The target is zinc finger BED domain-containing protein 5 from Arthropoda, possibly a single domain of it.

Target sequence: MAREVIPEYNDLLQKVRKVVKLFKRSPTKYDMYLQKYVKEDTGKELSLILDRRTRWNSLLAMIERFHKLKVCIDKALIDIGCDTKFSGLEWSKIKDLIESLQPFKLALEPLCRRDSTMLK

Starting minibinder sequence: HELTMQELKAASKKYGPALRKLINEEMAKISDHSLAARRRVLRKVLNKFSPATRREAKRALRHAFRLMKLEHNIFAPGGDVSMYDEFIQENQ

A model of the two together, with the target as the first chain:
Amino acid sequence: MAREVIPEYNDLLQKVRKVVKLFKRSPTKYDMYLQKYVKEDTGKELSLILDRRTRWNSLLAMIERFHKLKVCIDKALIDIGCDTKFSGLEWSKIKDLIESLQPFKLALEPLCRRDSTMLK
Amino acid sequence: HELTMQELKAASKKYGPALRKLINEEMAKISDHSLAARRRVLRKVLNKFSPATRREAKRALRHAFRLMKLEHNIFAPGGDVSMYDEFIQENQ
């Protein structure tokens, strides 16, 4: 079932999910190529996030993490010989989606959590 | 009609910061954070805008809810997408 309200992004998001699944479901075979570059770049391992039907905001979390690791993902896909590539336009569309949703996500956060006055 | 991505981006930039500020202010005034209370906060905040601005902001929020929520409503668990529309309407 299509859950996207902007159809022009449906194919792109499914492509992102396919790549996220590739890495997350093959930790010793494919994810090691990604984490090699992530570790070189950030000093630690940082896993991709797959969006989940049961969590609000998980789409935004997925694409934020995906875009954060853009360079590492591009390199890893080459190393494993995957035919999947993301063009500059596709990366730009991912960034546009992030920029379109983040201000609303930040605005709605107070409605989604209990009083946090205990935290300083 | 559905918003284009450019329209959604413009609306989130235009309304996001103001909504965040006003929602935080209203949530700080209440101790009851039930779903009903949270719905009332959003309605109160939206009612501070002119009718035209309120309609534009509500349209953009509805669109963003649909994009951000897969099958579950953050304000009414059960996974029914129509609950976003009901939430917005209830806050008129």

All structures and binding outcomes here are computed, and none has been checked by experiment.

## Design 1: Met5Ile

Met5, in the binder's first helix, rests against target Ile6, Tyr9 and Leu97. With isoleucine, the design is expected to be a stronger binder, and the edit is carried forward. Ile5 keeps Tyr9 and Leu97 and trades Ile6 for Asp96. The binder shifts, its Gln6 gaining a hydrogen bond to target Asp96 and its Leu70 leaving target Arg3. A compact, less flexible hydrophobic side chain may seat this helix better.

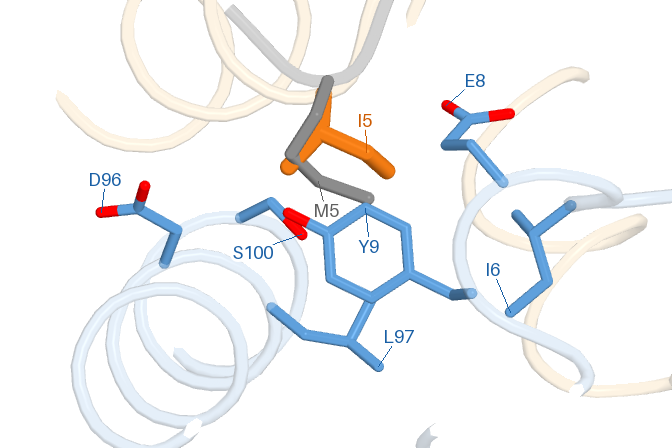
Met5Ile near target Ile6, Tyr9, Asp96 and Leu97, with the old side chain gray, the new one orange and target residues blue. In every panel, a dashed line is a polar contact in that particular model; some don't hold up in repeat predictions, and the text doesn't count them.

## Design 2: Ser34Met

Ser34 lies in a binder loop with no lasting target contact. The modelled interaction is essentially unchanged, so the edit is dropped. Although the binder moves, methionine also finds no steady partner.

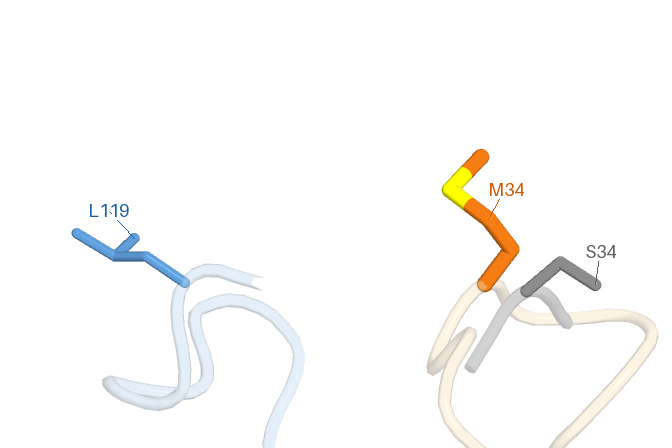
Ser34Met with target Leu119.

## Design 3: Leu8Ile

In the binder's first helix, Leu8 sits against target Ser100. The modelled interaction gets much weaker than in the best design so far. Ile8 only grazes target Val5, Ser100 and Phe104, and binder Ser12 loses a hydrogen bond to the backbone of target Glu99. Branching closer to the backbone probably spoils the fit that leucine achieves.

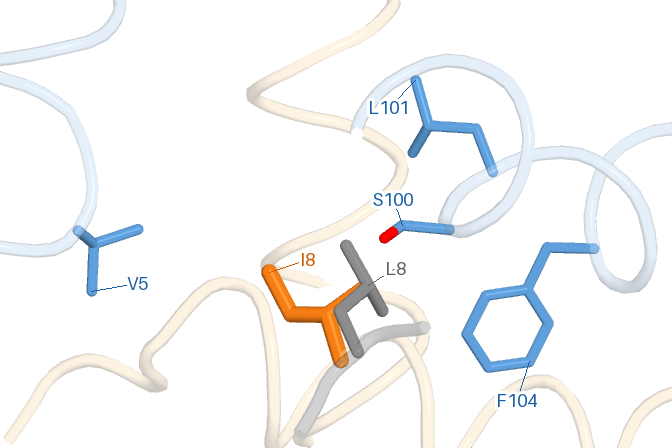
Leu8Ile beside target Val5, Ser100 and Phe104.

## Design 4: Leu61Lys

Leu61, in the binder's third helix, contacts target Phe104. Lysine is expected to make a far weaker binder. It holds no steady contact, and the binder shifts, breaking its Gln6 hydrogen bond to target Asp96 and its Lys9 salt bridge to target Glu99. A charge likely cannot replace leucine against this aromatic surface.

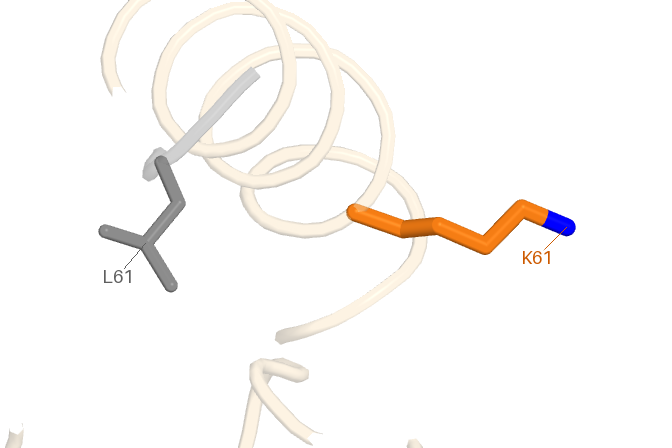
Leu61Lys, with the old binder overlaid on the new pose and no target residue near enough to draw.

## Design 5: Ala64Thr

Binder Ala64, a turn further along, also meets target Phe104. Here the modelled interaction weakens sharply. Thr64 adds target Leu108, and binder Met68 and Phe87 gain contacts as the pose changes. However, binder Gln6 and Ser12 lose their hydrogen bonds, and Met27 leaves target Leu111. The larger, branched side chain may push the binder out of position.

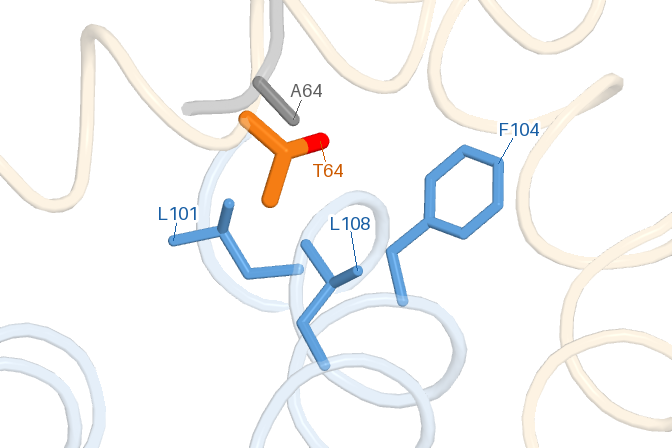
Ala64Thr with target Leu101, Phe104 and Leu108.

## Design 6: Met68Gln

Met68, in the binder's third helix, touches target Trp56 and Leu101. Predicted binding stays level, and methionine is retained. Glutamine keeps both partners and adds target Asn57, suggesting that a polar side chain of similar length can serve here.

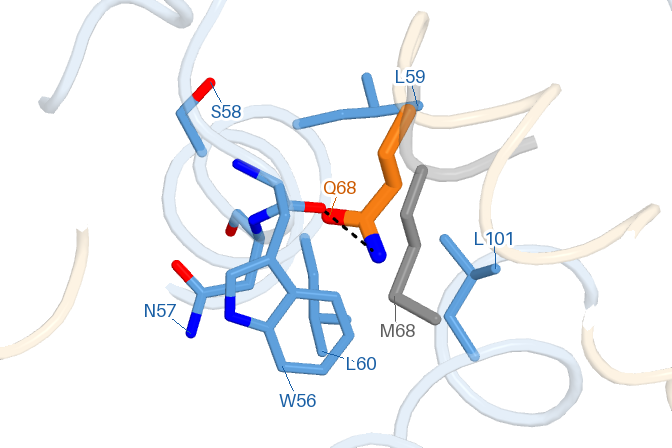
Met68Gln near target Trp56, Asn57 and Leu101.

## Design 7: Tyr15Trp

Tyr15, in the binder's first helix, only brushes target Phe104. The design is expected to be a much weaker binder. No reliable bound arrangement emerges, so contacts cannot explain the loss. The larger ring may crowd the interface or disturb the binder's own fold.

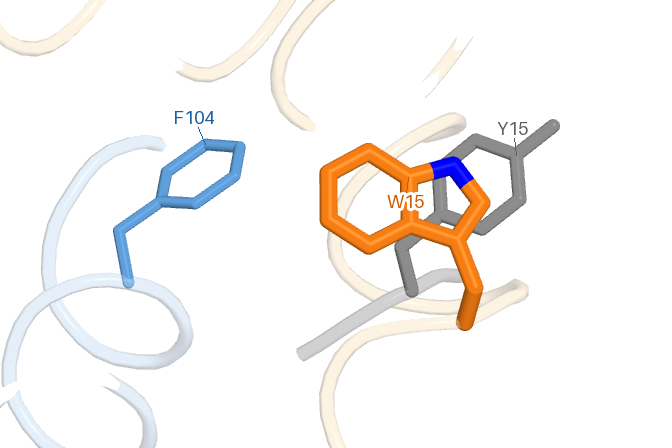
Tyr15Trp beside target Phe104.

## Design 8: Leu42Met

From the binder's second helix, Leu42 contacts target Leu111. The modelled interaction holds steady, and the edit is not kept. Methionine preserves that contact and reaches target Leu108, so either hydrophobic side chain seems adequate.

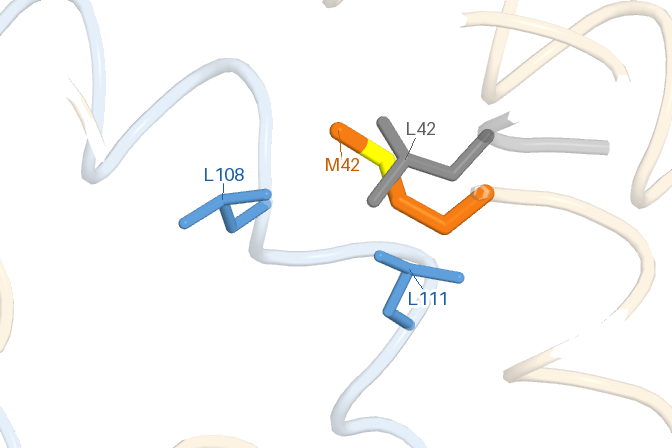
Leu42Met with target Leu108 and Leu111.

## Design 9: Glu2Asn

Glu2, in the binder's N-terminal loop, skims target Val5. Asparagine leaves predicted binding much as it was and is set aside. It lightly touches target Glu4 and Val5, consistent with a peripheral role. The pose shifts and binder Tyr84 gains a hydrogen bond to the backbone of target Leu111, without evident benefit.

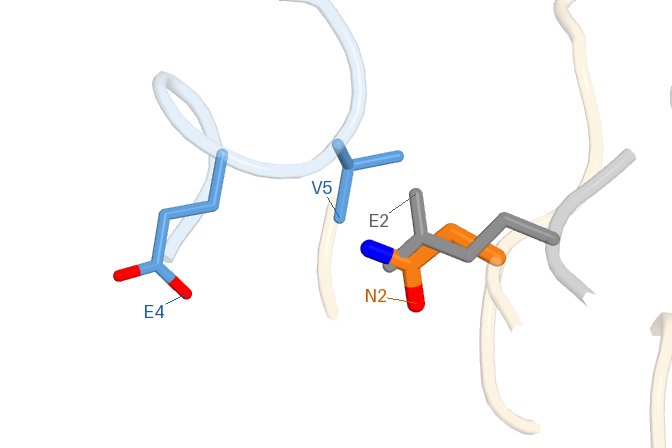
Glu2Asn near target Glu4 and Val5.

## Design 10: Arg38Thr

Arg38, in the binder's second helix, lies against target Leu111 and hydrogen-bonds to its backbone. The design is expected to bind about as well as the best design so far, which stands. Threonine keeps the packing without the hydrogen bond, so that bond appears dispensable. Elsewhere, binder Phe87 gains target Cys112, while binder Ile5 loses target Leu97.

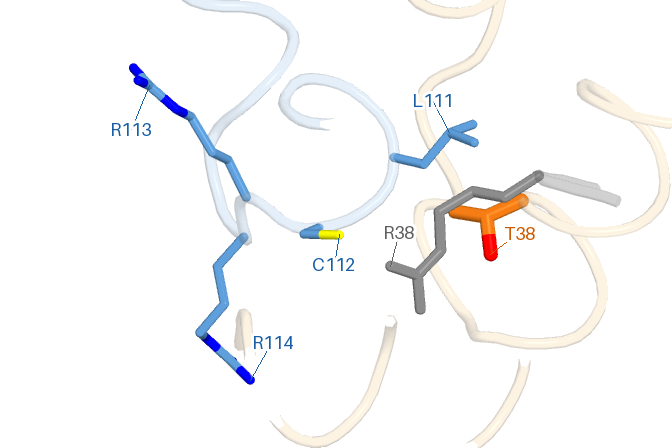
Arg38Thr with target Leu111, Cys112 and Arg113.

## Design 11: Leu67Tyr

Leu67, in the binder's third helix, meets target Val5, Ile6 and Leu101. No real change in the modelled interaction follows, and leucine stays. In a shifted pose, tyrosine exchanges Val5 for target Leu97, which binder Ile5 no longer touches. The ring may simply redistribute the hydrophobic packing.

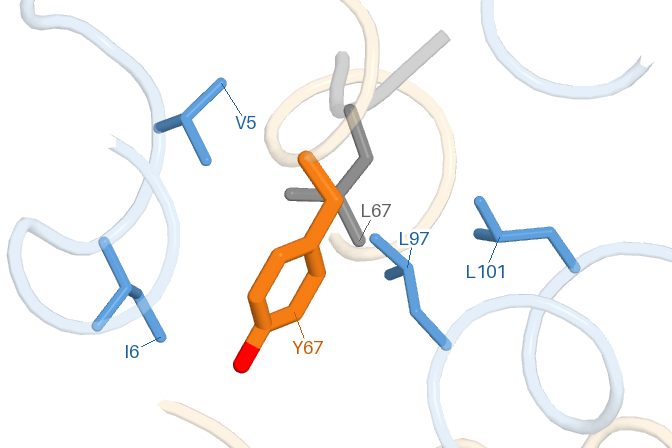
Leu67Tyr among target Val5, Ile6, Leu97 and Leu101.

## Design 12: Ala64Val

Binder Ala64, against target Phe104, now becomes valine. The modelled interaction gets weaker, though less severely than with threonine. Val64 still touches Phe104, but the binder moves and its His63 meets target Val5. Both replacements are larger and branched, which suggests a tight space, and threonine's hydroxyl may add a further penalty in nonpolar surroundings.

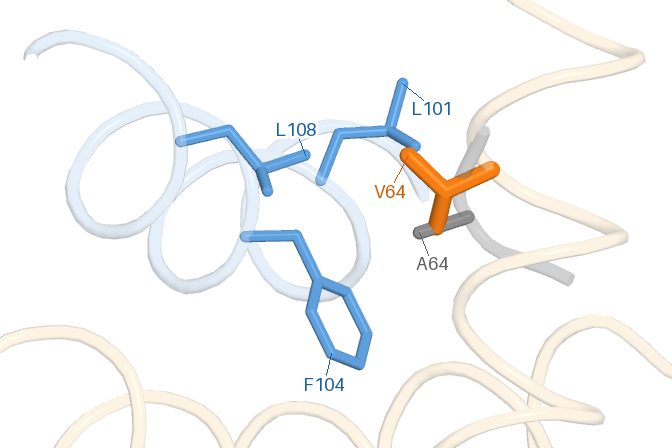
Ala64Val with target Leu101, Phe104 and Leu108.

## Design 13: Glu71Ile

Glu71, in the binder's third helix, has no stable target partner in the best design so far. Isoleucine is expected to give a stronger binder, and it is carried forward alongside Ile5. It settles against target Leu59 and Ile63, probably using a hydrophobic patch that suits a carboxylate poorly. As the binder repositions, its Ile5, Leu67 and Leu70 gain target Ser100, Leu97 and Tyr9, respectively. Binder Met27 and Val41 leave target Leu111, and binder Ser12 loses its bond to the target Glu99 backbone.

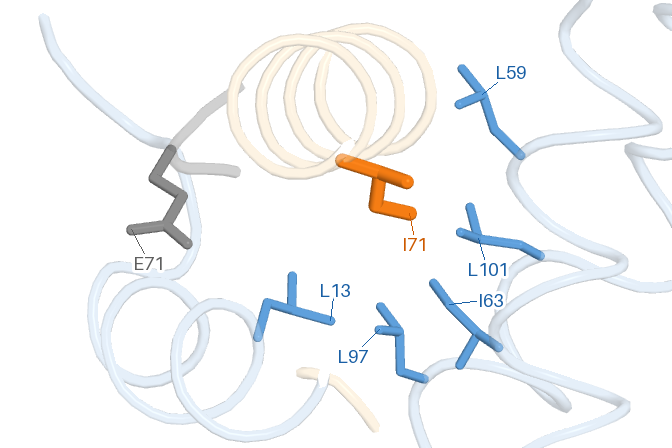
Glu71Ile near target Leu13, Leu59 and Ile63, with the old binder overlaid on the new pose.

## Design 14: Arg20Gln

Arg20, in the binder's first helix, lies across target Leu106 and Ala107. Predicted binding is comparable to that of Met5Ile/Glu71Ile, so arginine remains. Glutamine keeps both contacts, implying that the side chain's carbon stem matters more than its charge.

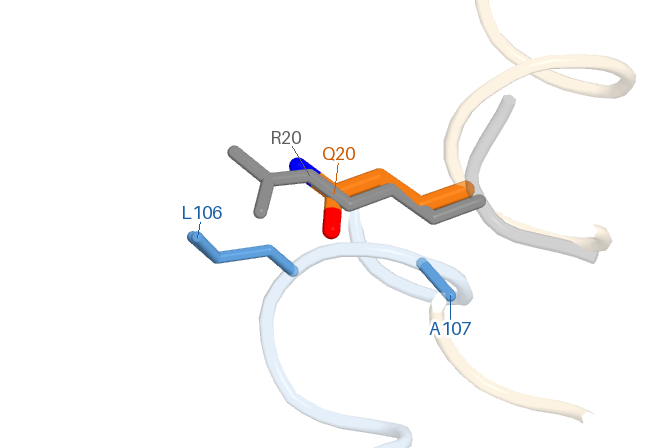
Arg20Gln with target Leu106 and Ala107.

## Design 15: Ile74Thr

Ile74, in the binder's third helix, contacts target Asn10, Leu13, Gln14 and Arg17, and its backbone hydrogen-bonds to Arg17. The modelled interaction is about the same, and the edit is left out. Threonine loses only Asn10. Its similar branching likely suits this partly polar surface, and the backbone bond persists.

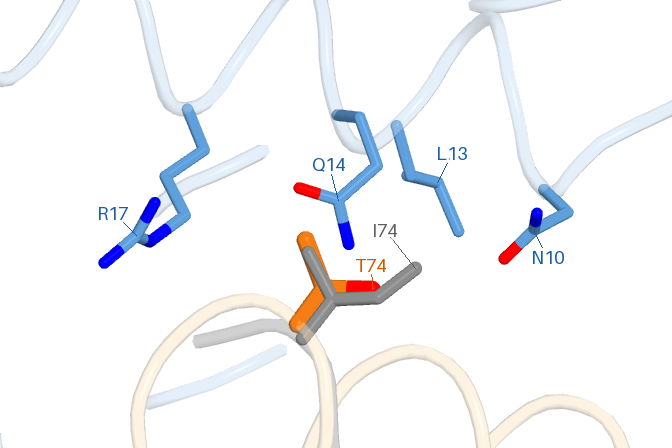
Ile74Thr beside target Asn10, Leu13, Gln14 and Arg17.

## Design 16: Arg66Leu

Arg66, in the same binder helix, packs against target Glu4 and forms a salt bridge with it. The design is expected to be neither a stronger nor a weaker binder and is not adopted. Leucine makes no lasting contact, so this ion pair with a target loop probably contributes little.

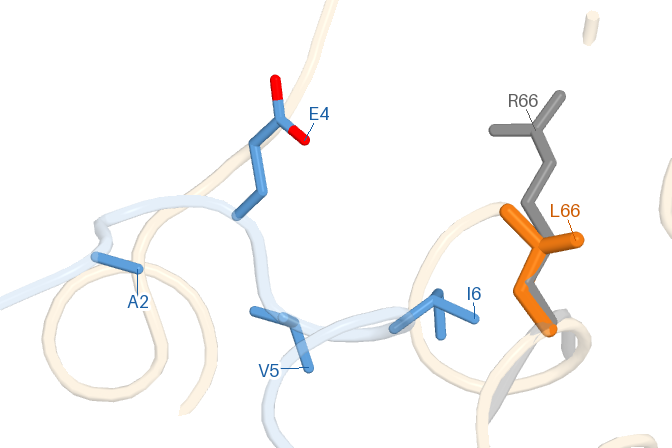
Arg66Leu near target Glu4, Val5 and Ile6.

## Design 17: Leu70Met

Binder Leu70, a turn beyond, touches target Tyr9, Asn10 and Leu13. Methionine has no appreciable effect on predicted binding, and leucine is kept. Met70 loses Leu13 but holds the others, suggesting some latitude in hydrophobic shape.

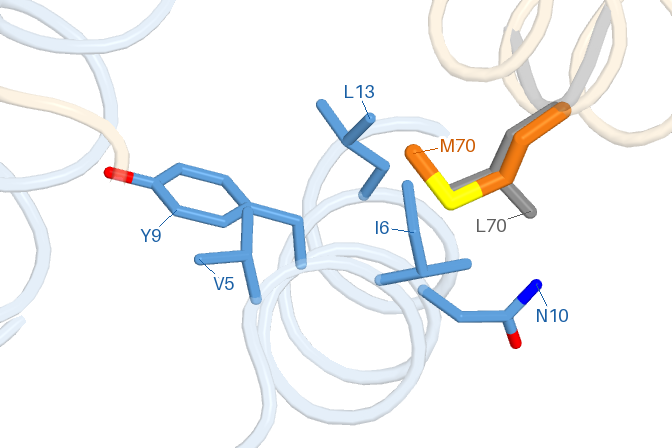
Leu70Met with target Tyr9, Asn10 and Leu13.

## Design 18: Leu3Val

Leu3, in the binder's N-terminal loop, has no regular target contact. The modelled interaction is again similar, leaving the best design so far in place. Valine just grazes target Val5, likely too lightly to matter.

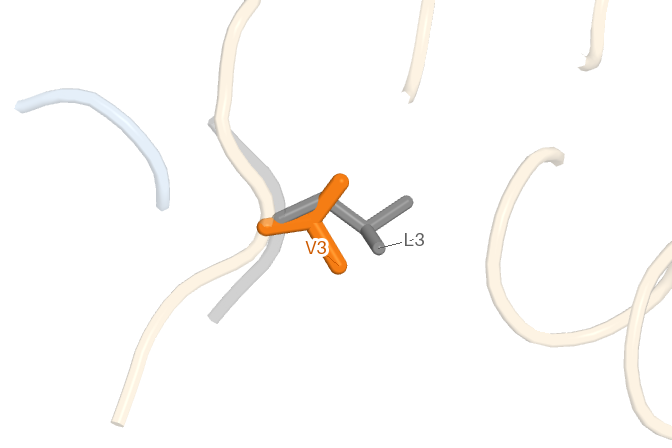
Leu3Val, with no target residue close enough to show.

## Design 19: Glu2Asp

In the best design so far, binder Glu2 rests against target Glu4. Aspartate is expected to bind much the same and is not retained. The shorter side chain loses the contact, and as with asparagine, the position appears to matter little.

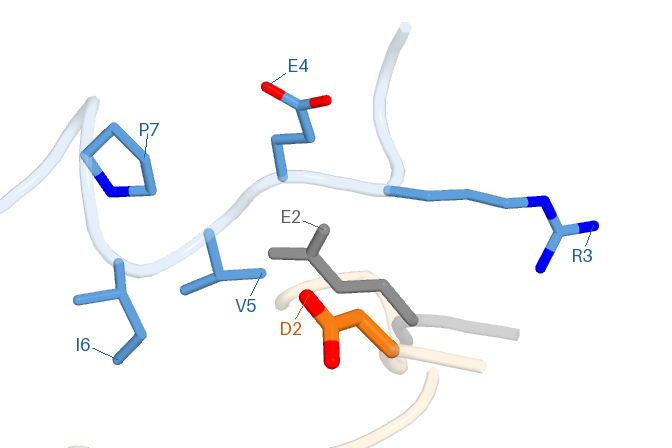
Glu2Asp near target Arg3, Glu4 and Val5.

## What the predictions favor

The best design overall is Met5Ile/Glu71Ile. It has a confidently modelled interface and is expected to be a far stronger binder than the starting design.

Final sequence: HELTIQELKAASKKYGPALRKLINEEMAKISDHSLAARRRVLRKVLNKFSPATRREAKRALRHAFRLMKLIHNIFAPGGDVSMYDEFIQENQ

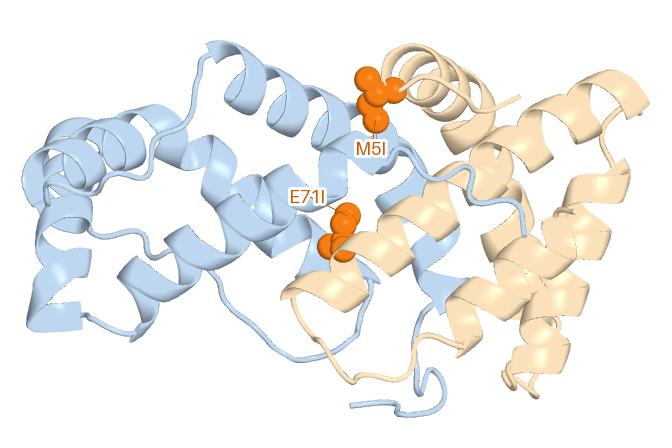
The final complex, with the target pale blue, the binder pale orange and the side chains of Met5Ile/Glu71Ile as orange spheres.

The predictions favor closely fitted hydrophobic side chains along the target's helices. Isoleucine suits binder position 5, against target Tyr9 and Leu97, and position 71, against target Leu59 and Ile63. Nearby, binder Phe75 covers target Leu13, Val16, Met62 and Ile63, though it is never varied. Binder Gln6, Lys9 and Ser12, also unedited, supply polar bonds to target Asp96, Glu99 and the Ser100 backbone.

The region around target Ser100 and Phe104 is the least forgiving. It favors leucine at binder positions 8 and 61, tyrosine at 15 and a small alanine at 64. The changes to avoid are isoleucine at 8, tryptophan at 15, lysine's charge at 61 and larger, branched residues at 64.

Binder positions 20, 38, 42, 67, 68, 70 and 74 tolerate the replacements tried, as do loop positions 2, 3 and 34, and the salt bridge from 66 appears optional. Extra contacts alone do not ensure stronger predicted binding. The models favor nonpolar side chains that reach the target's hydrophobic patches while preserving the close fit around its Phe104.